# Editing a minibinder against thioredoxin

Thioredoxin is a small redox protein that reduces disulfide bonds using a pair of cysteines. The site in this study lay around that pair and consisted largely of exposed hydrophobic side chains and loops with backbone groups free to form hydrogen bonds.

Target sequence: MFDAHPVDADGASFEKHISRNDIPVLVDVWAPWCGPCRMMAPAFAEAAGVLEPEVRLIKLNSENEPQISSKLGIRGIPTMLLYKDGREVGRVSGAMSARQIVDWARAQLASA

Starting binder, 64 residues: QPDDYDYEELWRKHEKELAEMFAKNGITVEDGGNYSAFKSDLSFSEMEKIAKKVYKELVEKEEN

Backbone model:
Amino acid sequence: MFDAHPVDADGASFEKHISRNDIPVLVDVWAPWCGPCRMMAPAFAEAAGVLEPEVRLIKLNSENEPQISSKLGIRGIPTMLLYKDGREVGRVSGAMSARQIVDWARAQLASA
Amino acid sequence: QPDDYDYEELWRKHEKELAEMFAKNGITVEDGGNYSAFKSDLSFSEMEKIAKKVYKELVEKEEN
Repeated sequence: MFDAHPVDADGASFEKHISRNDIPVLVDVWAPWCGPCRMMAPAFAEAAGVLEPEVRLIKLNSENEPQISSKLGIRGIPTMLLYKDGREVGRVSGAMSARQIVDWARAQLASA
Repeated sequence: QPDDYDYEELWRKHEKELAEMFAKNGITVEDGGNYSAFKSDLSFSEMEKIAKKVYKELVEKEEN
């Protein structure tokens, strides 16, 4: 049984999440100072309730993990990245509703 | 003052002013068609420094 709330990743766990999951992983890259990111957080949690266990939802705090965020080429927040089989298959920037998050993730997976 | 602001409340109350202040510092806010994001060519470390400066200036202006 999957827990229907997103997991906070850090430097040690991020690579494990994207490489060790048998299901796709959706990453929300955010920062505490980012108002739109904070307003999206409930929507991301709601999306987890719809998408899990089909997709694992995790959060990456860019203030705590600026090196990972920079290596990913993130130039805006919030940004979501979708991974499948350890590979990035899509990304999108901007706060979204839960429905938009779910629709976007499913569309990316259908095109992968 | 500590750098532990209520960022969600400040954003909600001062969205337009914050967007203008961030833009002057090279961090644009796109808010159209129901999408909002901070965007910049700066590193995350540089963006964090600017964010702290912007929120500090906003809070200080309101108190003075």

All structures were computed, as was every judgment of whether an edit strengthened, weakened or preserved binding; nothing was measured.

In the starting model, the binder's second strand made backbone hydrogen bonds from Ser36, Phe38 and Ser40 to target Ala95, Ile77 and Arg75, respectively. Its first helix lay against target Pro32, Trp33, Gly35, Pro36 and Met39. Its second helix also met target Trp33 and reached a patch that included target Glu63, Ile74 and Ile77. Each mutant was made from the running best and compared with it. Below, residues belong to the binder unless marked as the target's.

## Ala37 to His, Phe38 to Ile and Lys39 to Tyr

This mutant was predicted to bind the target about as well as the starting design, which remained the running best. All three edits lay in the second strand. Ile38 kept the phenylalanine's contacts with target Trp33, Cys34 and Pro36, along with the backbone bond to target Ile77. His37 touched target Gly94 instead of target Ser93, and Tyr39 rested on target Arg75 and Gly76, which the lysine had only grazed. The closer contact brought no net benefit, although opposing effects could have cancelled.

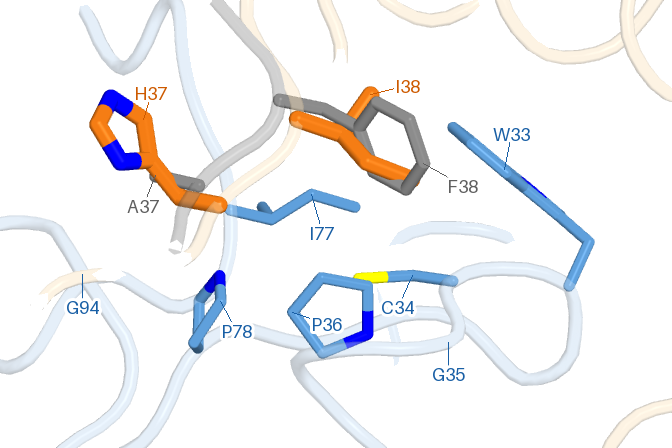
Phe38 to Ile and Ala37 to His near target Trp33, Pro36, Ile77 and Gly94, with old side chains in gray, new ones in orange and target residues in blue. Only one of the repeated predictions is pictured each time, with dashes for its possible hydrogen bonds; the discussion ignores those that don't recur across predictions.

## Phe38 to Leu

With Phe38 changed to Leu, the modelled association seemed to improve, and the edit was carried forward. Leucine touched the same target residues, Trp33, Cys34 and Pro36, and preserved the strand's bond to target Ile77. Elsewhere, Tyr35 gained contact with target Ala95 while Phe22 lost contact with target Trp33. Since the partners of position 38 were unchanged, they did not explain the gain. Possibly the smaller, more flexible side chain fitted them more comfortably.

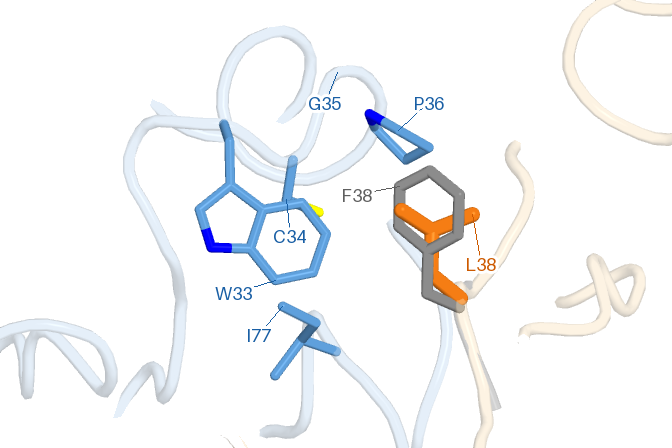
Phe38 to Leu beside target Trp33, Cys34, Pro36 and Ile77.

## Ser36 to Asp, Leu38 to Phe and Lys39 to Phe

With these strand edits, the binder was predicted to hold the target about as firmly, so the running best kept Leu38. Asp36 gave up the serine's contact with target Pro36 but made a backbone bond to target Ala95. Phe38 had the same partners as leucine, and Phe39 touched target Ser93 as well as target Gly76. Because phenylalanine alone had been less favorable at position 38, the other edits may have compensated for its return.

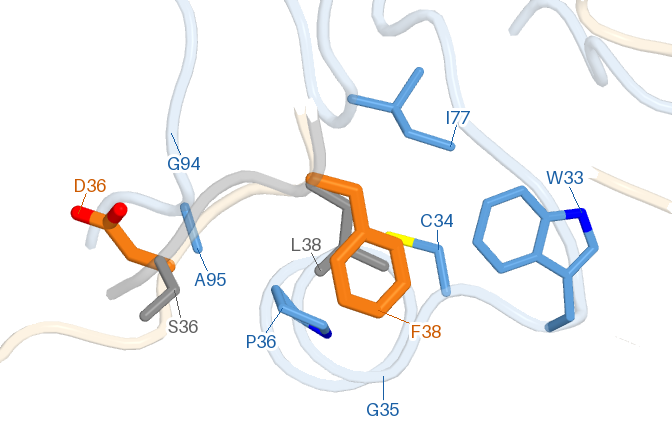
Leu38 to Phe and Ser36 to Asp with target Trp33, Pro36, Ile77 and Ala95.

## Ser36 to Val and Phe44 to Leu

With this pair adopted, the target was expected to be held more tightly, and the mutant became the running best. Val36 retained contact with target Pro36 and formed the backbone bond to target Ala95. Valine favors strands and offers a nonpolar surface to a proline ring. In the second helix, Leu44 stayed on target Ile74 and Ile77 but dropped the phenylalanine's contacts with the polar target residues Ser62 and Ser69. Asp41 also exchanged its salt bridge to target Arg75 for a backbone hydrogen bond. Either edit, or both, could have produced the gain.

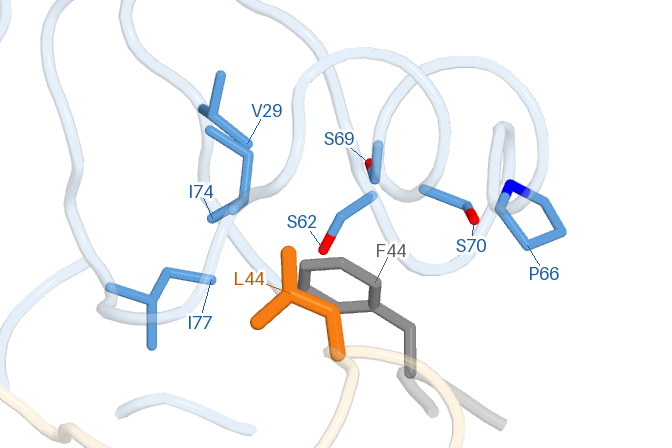
Phe44 to Leu among target Ser62, Ser69, Ile74 and Ile77.

## Ala51 to Asp

On evaluation, this mutant was predicted to bind far more weakly than the running best, and it was dropped. Ala51, in the second helix, sat against target Trp33, and aspartate occupied the same spot. Pressing a carboxylate against an indole ring probably cost it water without supplying a charged partner. The disturbance also reached the first helix, where Tyr7 lost target Pro32 and Trp33, and Trp11 lost target Gly35.

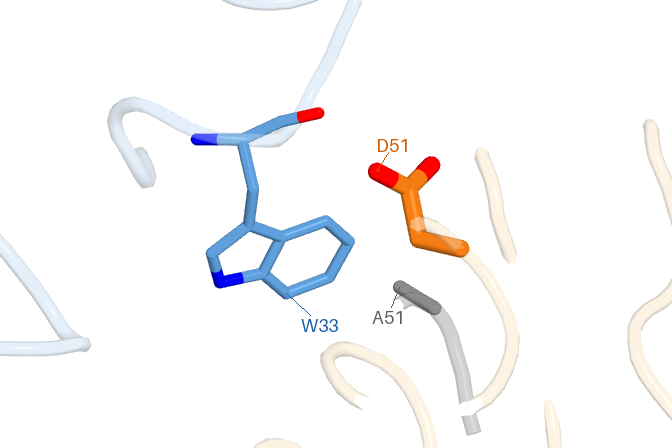
Ala51 to Asp next to target Trp33.

## Leu42 to Met and Glu48 to Val

Next to the running best, this mutant bound the target worse in the prediction, and neither edit was kept. In the loop after the strand, Leu42 had only brushed target Ile74 and Arg75, whereas Met42 made a backbone hydrogen bond to the latter. In the second helix, Val48 still touched target Trp33 and Glu63 while removing a negative charge near that glutamate. Both changes looked helpful, so the contacts left the loss unexplained.

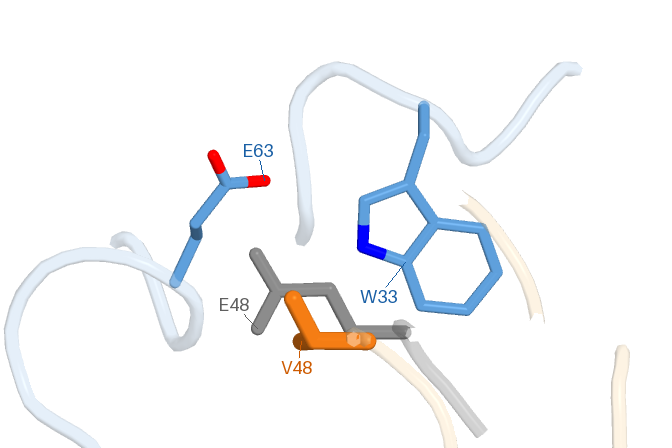
Glu48 to Val beside target Trp33 and Glu63.

## Leu44 to Glu and Lys52 to Met

This mutant was computed to bind the target about as well as the running best, which stayed in place. Glu44 left target Ile74 and Ile77 to lie against target Ser62 and Glu63 and hydrogen-bond to target Trp33. Farther along the helix, Met52 lost the lysine's salt bridge to target Glu63, while Asp41 regained its own to target Arg75. New polar interactions may have balanced those given up.

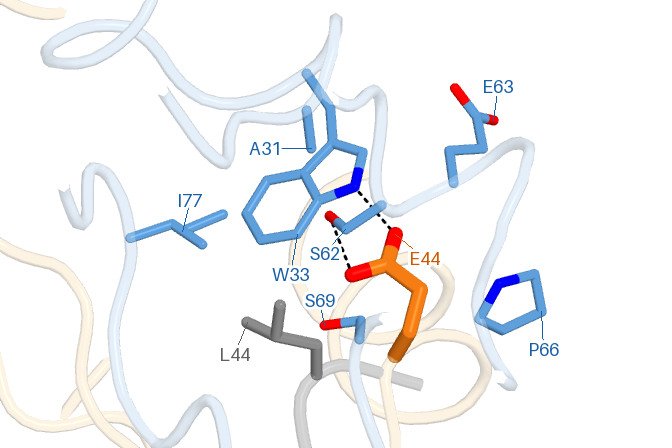
Leu44 to Glu with target Trp33, Ser62, Glu63 and Ile77.

## Trp11 to Phe, Val36 to Tyr and Glu48 to Ala

With these edits, the modelled association seemed to deteriorate, and the mutant was set aside. In the first helix, Phe11 kept the tryptophan's contacts with target Gly35 and Pro36 and added target Met39. Tyr36 made the same contacts as valine despite its greater bulk. Ala48 stayed on target Trp33 but no longer reached target Glu63. Both mutants lacking Glu48 had now fared worse, which hinted at a use for that residue, although neither isolated it.

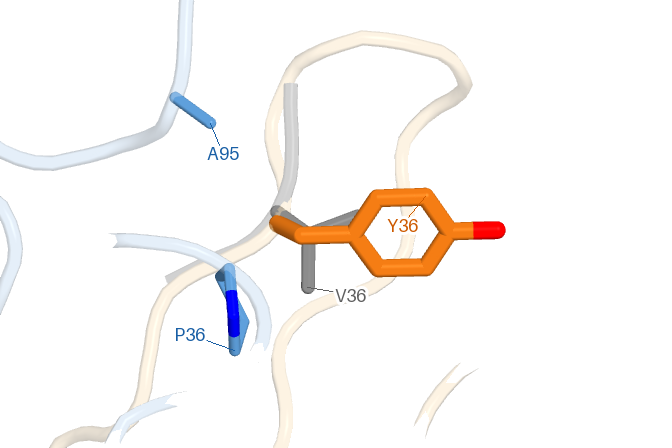
Val36 to Tyr near target Pro36 and Ala95.

## Tyr35 to Glu and Leu38 to Gly

With this pair, the binder was predicted to hold the target far less firmly, and both edits were discarded. Tyr35, in the loop before the strand, had touched target Gly94, and Leu38 had touched target Trp33, Cys34 and Ile77. Neither replacement kept a stable contact, and backbone bonds to target Ile77, Ala95 and Arg75 were lost from positions 38, 36 and 41. Glycine removes a hydrophobic side chain and makes a strand more flexible, so it was a plausible cause, but Glu35 may have contributed.

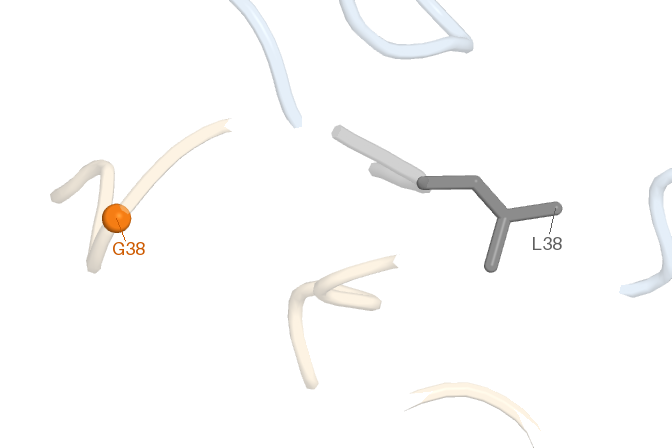
Leu38 to Gly, with the old binder laid onto the new pose and no target residue close enough to draw.

## Glu8 to Ser and Leu44 to Tyr

Had these edits been adopted, the target would have been held more weakly, according to the prediction. In the first helix, Glu8 had rested on target Met39, which the shorter serine scarcely reached. Tyr44 left target Ile74 and Ile77 for a broad patch including target Ser62, Pro66 and Ser69, and it hydrogen-bonded to target Trp33 and the backbone of target Glu63. The wider footprint apparently did not make up for what the pair gave away.

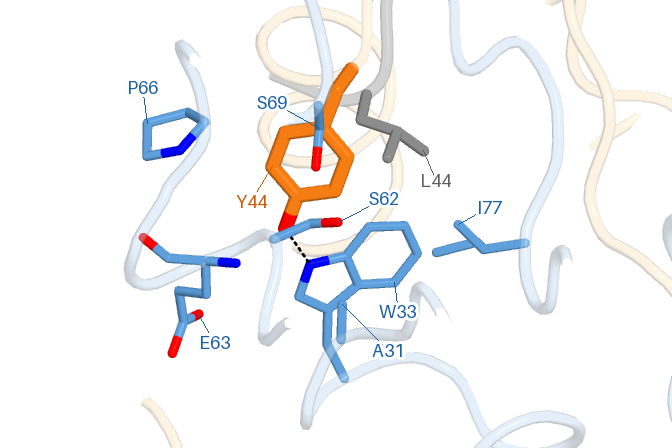
Leu44 to Tyr among target Trp33, Ser62, Glu63, Pro66 and Ser69.

## Ser43 to Ile and Lys52 to Phe

This mutant was computed to bind more weakly than the running best and was not kept. Ser43, in a loop, had lightly touched target Arg75, while isoleucine found no lasting partner. Phe52 replaced the salt bridge to target Glu63 with a glancing contact. The binder also shifted, so that Asn34 took over from Val36 in bonding to target Ala95 and Leu38 left target Trp33. Losing the salt bridge had been tolerated in the Met52 mutant, so it was probably not the whole explanation.

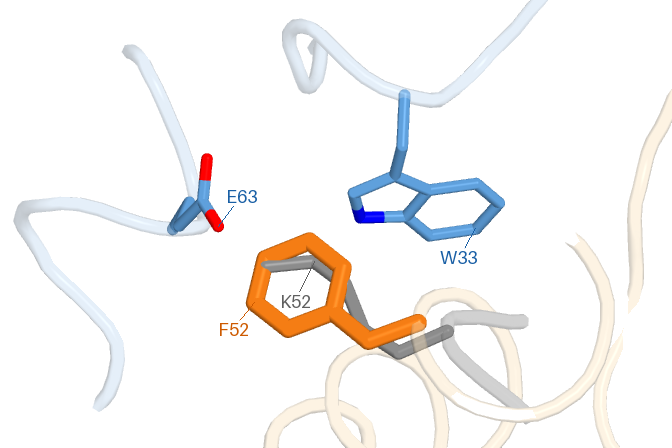
Lys52 to Phe beside target Trp33 and Glu63.

## Trp11 to Phe, Leu44 to Ile and Glu62 to Ile

Next to the running best, this mutant was predicted to bind the target better, and all three edits were carried forward. Phe11 again added target Met39 to its contacts with target Gly35 and Pro36. Ile44 kept target Ile74 but not target Ile77, and position 62, late in the second helix, had no persistent contact before or after. Leu38 also regained target Pro36. Fitting a phenyl ring against methionine and proline could have helped, but Phe11 had also appeared in a losing mutant, and no single edit could be credited.

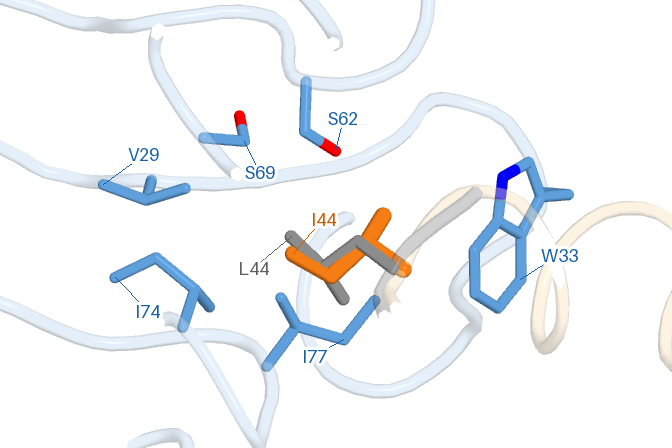
Leu44 to Ile with target Trp33, Ser69, Ile74 and Ile77.

## Lys39 to Asp

With Lys39 changed to Asp, the computed association seemed to weaken, so lysine stayed. It had lain against target Gly76, whereas aspartate made a backbone hydrogen bond to target Arg75. The binder moved on the site, Val36 ceded its bond with target Ala95 to Asn34, and Leu38 came off target Trp33. Lysine, like the tyrosine and phenylalanine tried here earlier, offers substantial nonpolar surface. Aspartate offers little and suits strands poorly, which may have unsettled the pairing.

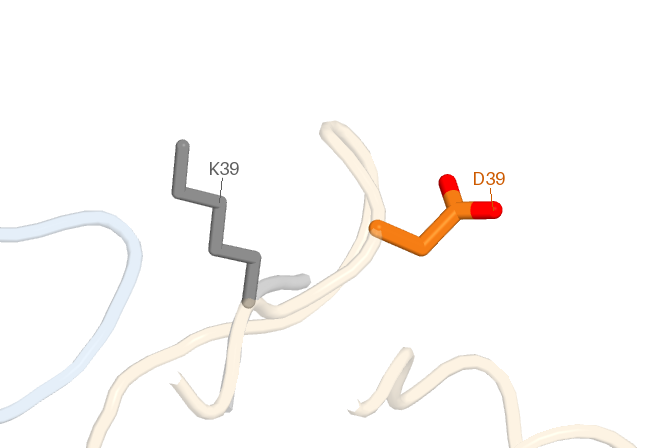
Lys39 to Asp, with the old binder superimposed on the new pose and no target residue near enough to show.

## Tyr7 to Leu

With Tyr7 changed to Leu, the binder held the target less firmly in the model, and tyrosine was retained. From the first helix, its ring had covered target Pro32 and Trp33. Leucine kept the tryptophan and touched target Arg38 but lost the proline. Farther away, Ile44 left target Ile74 and Lys52 lost its salt bridge. Aromatic rings stack well on proline, which suggested that hydrophobicity alone was insufficient here.

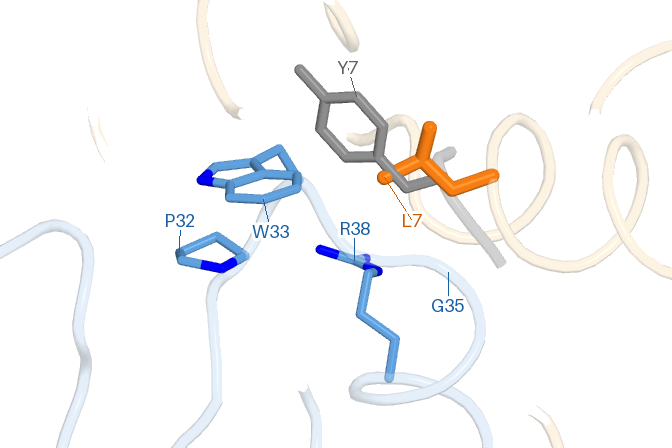
Tyr7 to Leu near target Pro32, Trp33, Gly35 and Arg38.

## Gln1 to Asn

With this edit in place, the target was expected to be held about equally tightly, and the running best was unchanged. Neither residue made a lasting target contact from the binder's N-terminus, although Asp41 recovered its backbone bond to target Arg75. A neutral result was consistent with exchanging similar amides outside the interface.

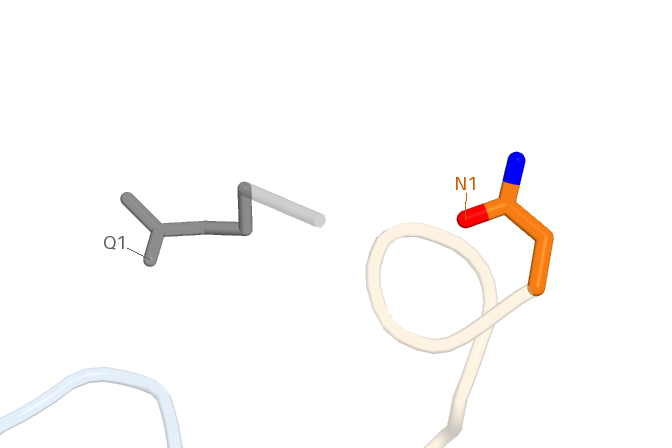
Gln1 to Asn, with the old binder overlaid on the new pose and no target residue within drawing range.

## Phe11 to Asn

On evaluation, this mutant was predicted to bind more weakly than the running best, so Phe11 remained. Asparagine touched only target Gly35, giving up target Pro36 and Met39. Its helix neighbors Glu8 and Arg12 lost target Met39 too. A small polar side chain apparently could not cover this nonpolar surface as tryptophan and phenylalanine had.

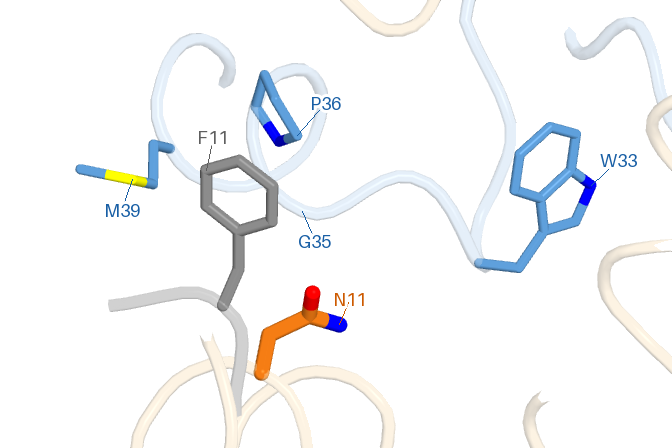
Phe11 to Asn beside target Trp33, Gly35, Pro36 and Met39.

## The final design and what this target wants

The overall best design carried Trp11 to Phe, Ser36 to Val, Phe38 to Leu, Phe44 to Ile and Glu62 to Ile. It was predicted to bind far better than the starting design, and its interface was modelled with confidence.

Final sequence: QPDDYDYEELFRKHEKELAEMFAKNGITVEDGGNYVALKSDLSISEMEKIAKKVYKELVEKIEN

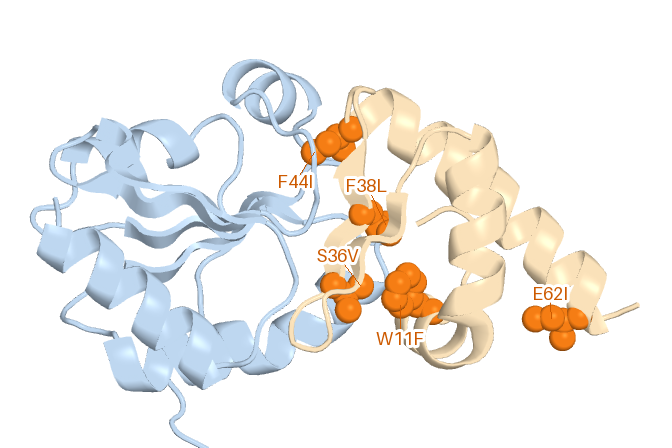
The whole final complex, with the target in pale blue, the binder in pale orange and side chains that differ from the start as orange spheres.

The predictions favored a binder strand whose positions 36, 38 and 40 paired with the backbone of target Ala95, Ile77 and Arg75, surrounded by nonpolar contacts centered on target Trp33 and Pro36. Single edits gave the clearest preferences: leucine over phenylalanine at binder position 38, an aromatic ring at 7 for target Pro32 and Trp33, and another at 11 for target Pro36 and Met39. They also favored a small, uncharged alanine at 51 and the long lysine at 39 over aspartate.

Combined edits gave more tentative support to valine at 36, to a medium aliphatic residue at 44 near target Ile74, and to keeping Glu48 despite the nearby like charge. Glutamate at 44 was tolerated in one pairing, so that position had some latitude.

The predictions argued most strongly against aspartate at 51, where it faced target Trp33, and against combining glycine at 38 with glutamate at 35. They also disfavored edits that shifted the strand's pairing, and extra contacts or hydrogen bonds did not reliably compensate for disturbing the existing fit.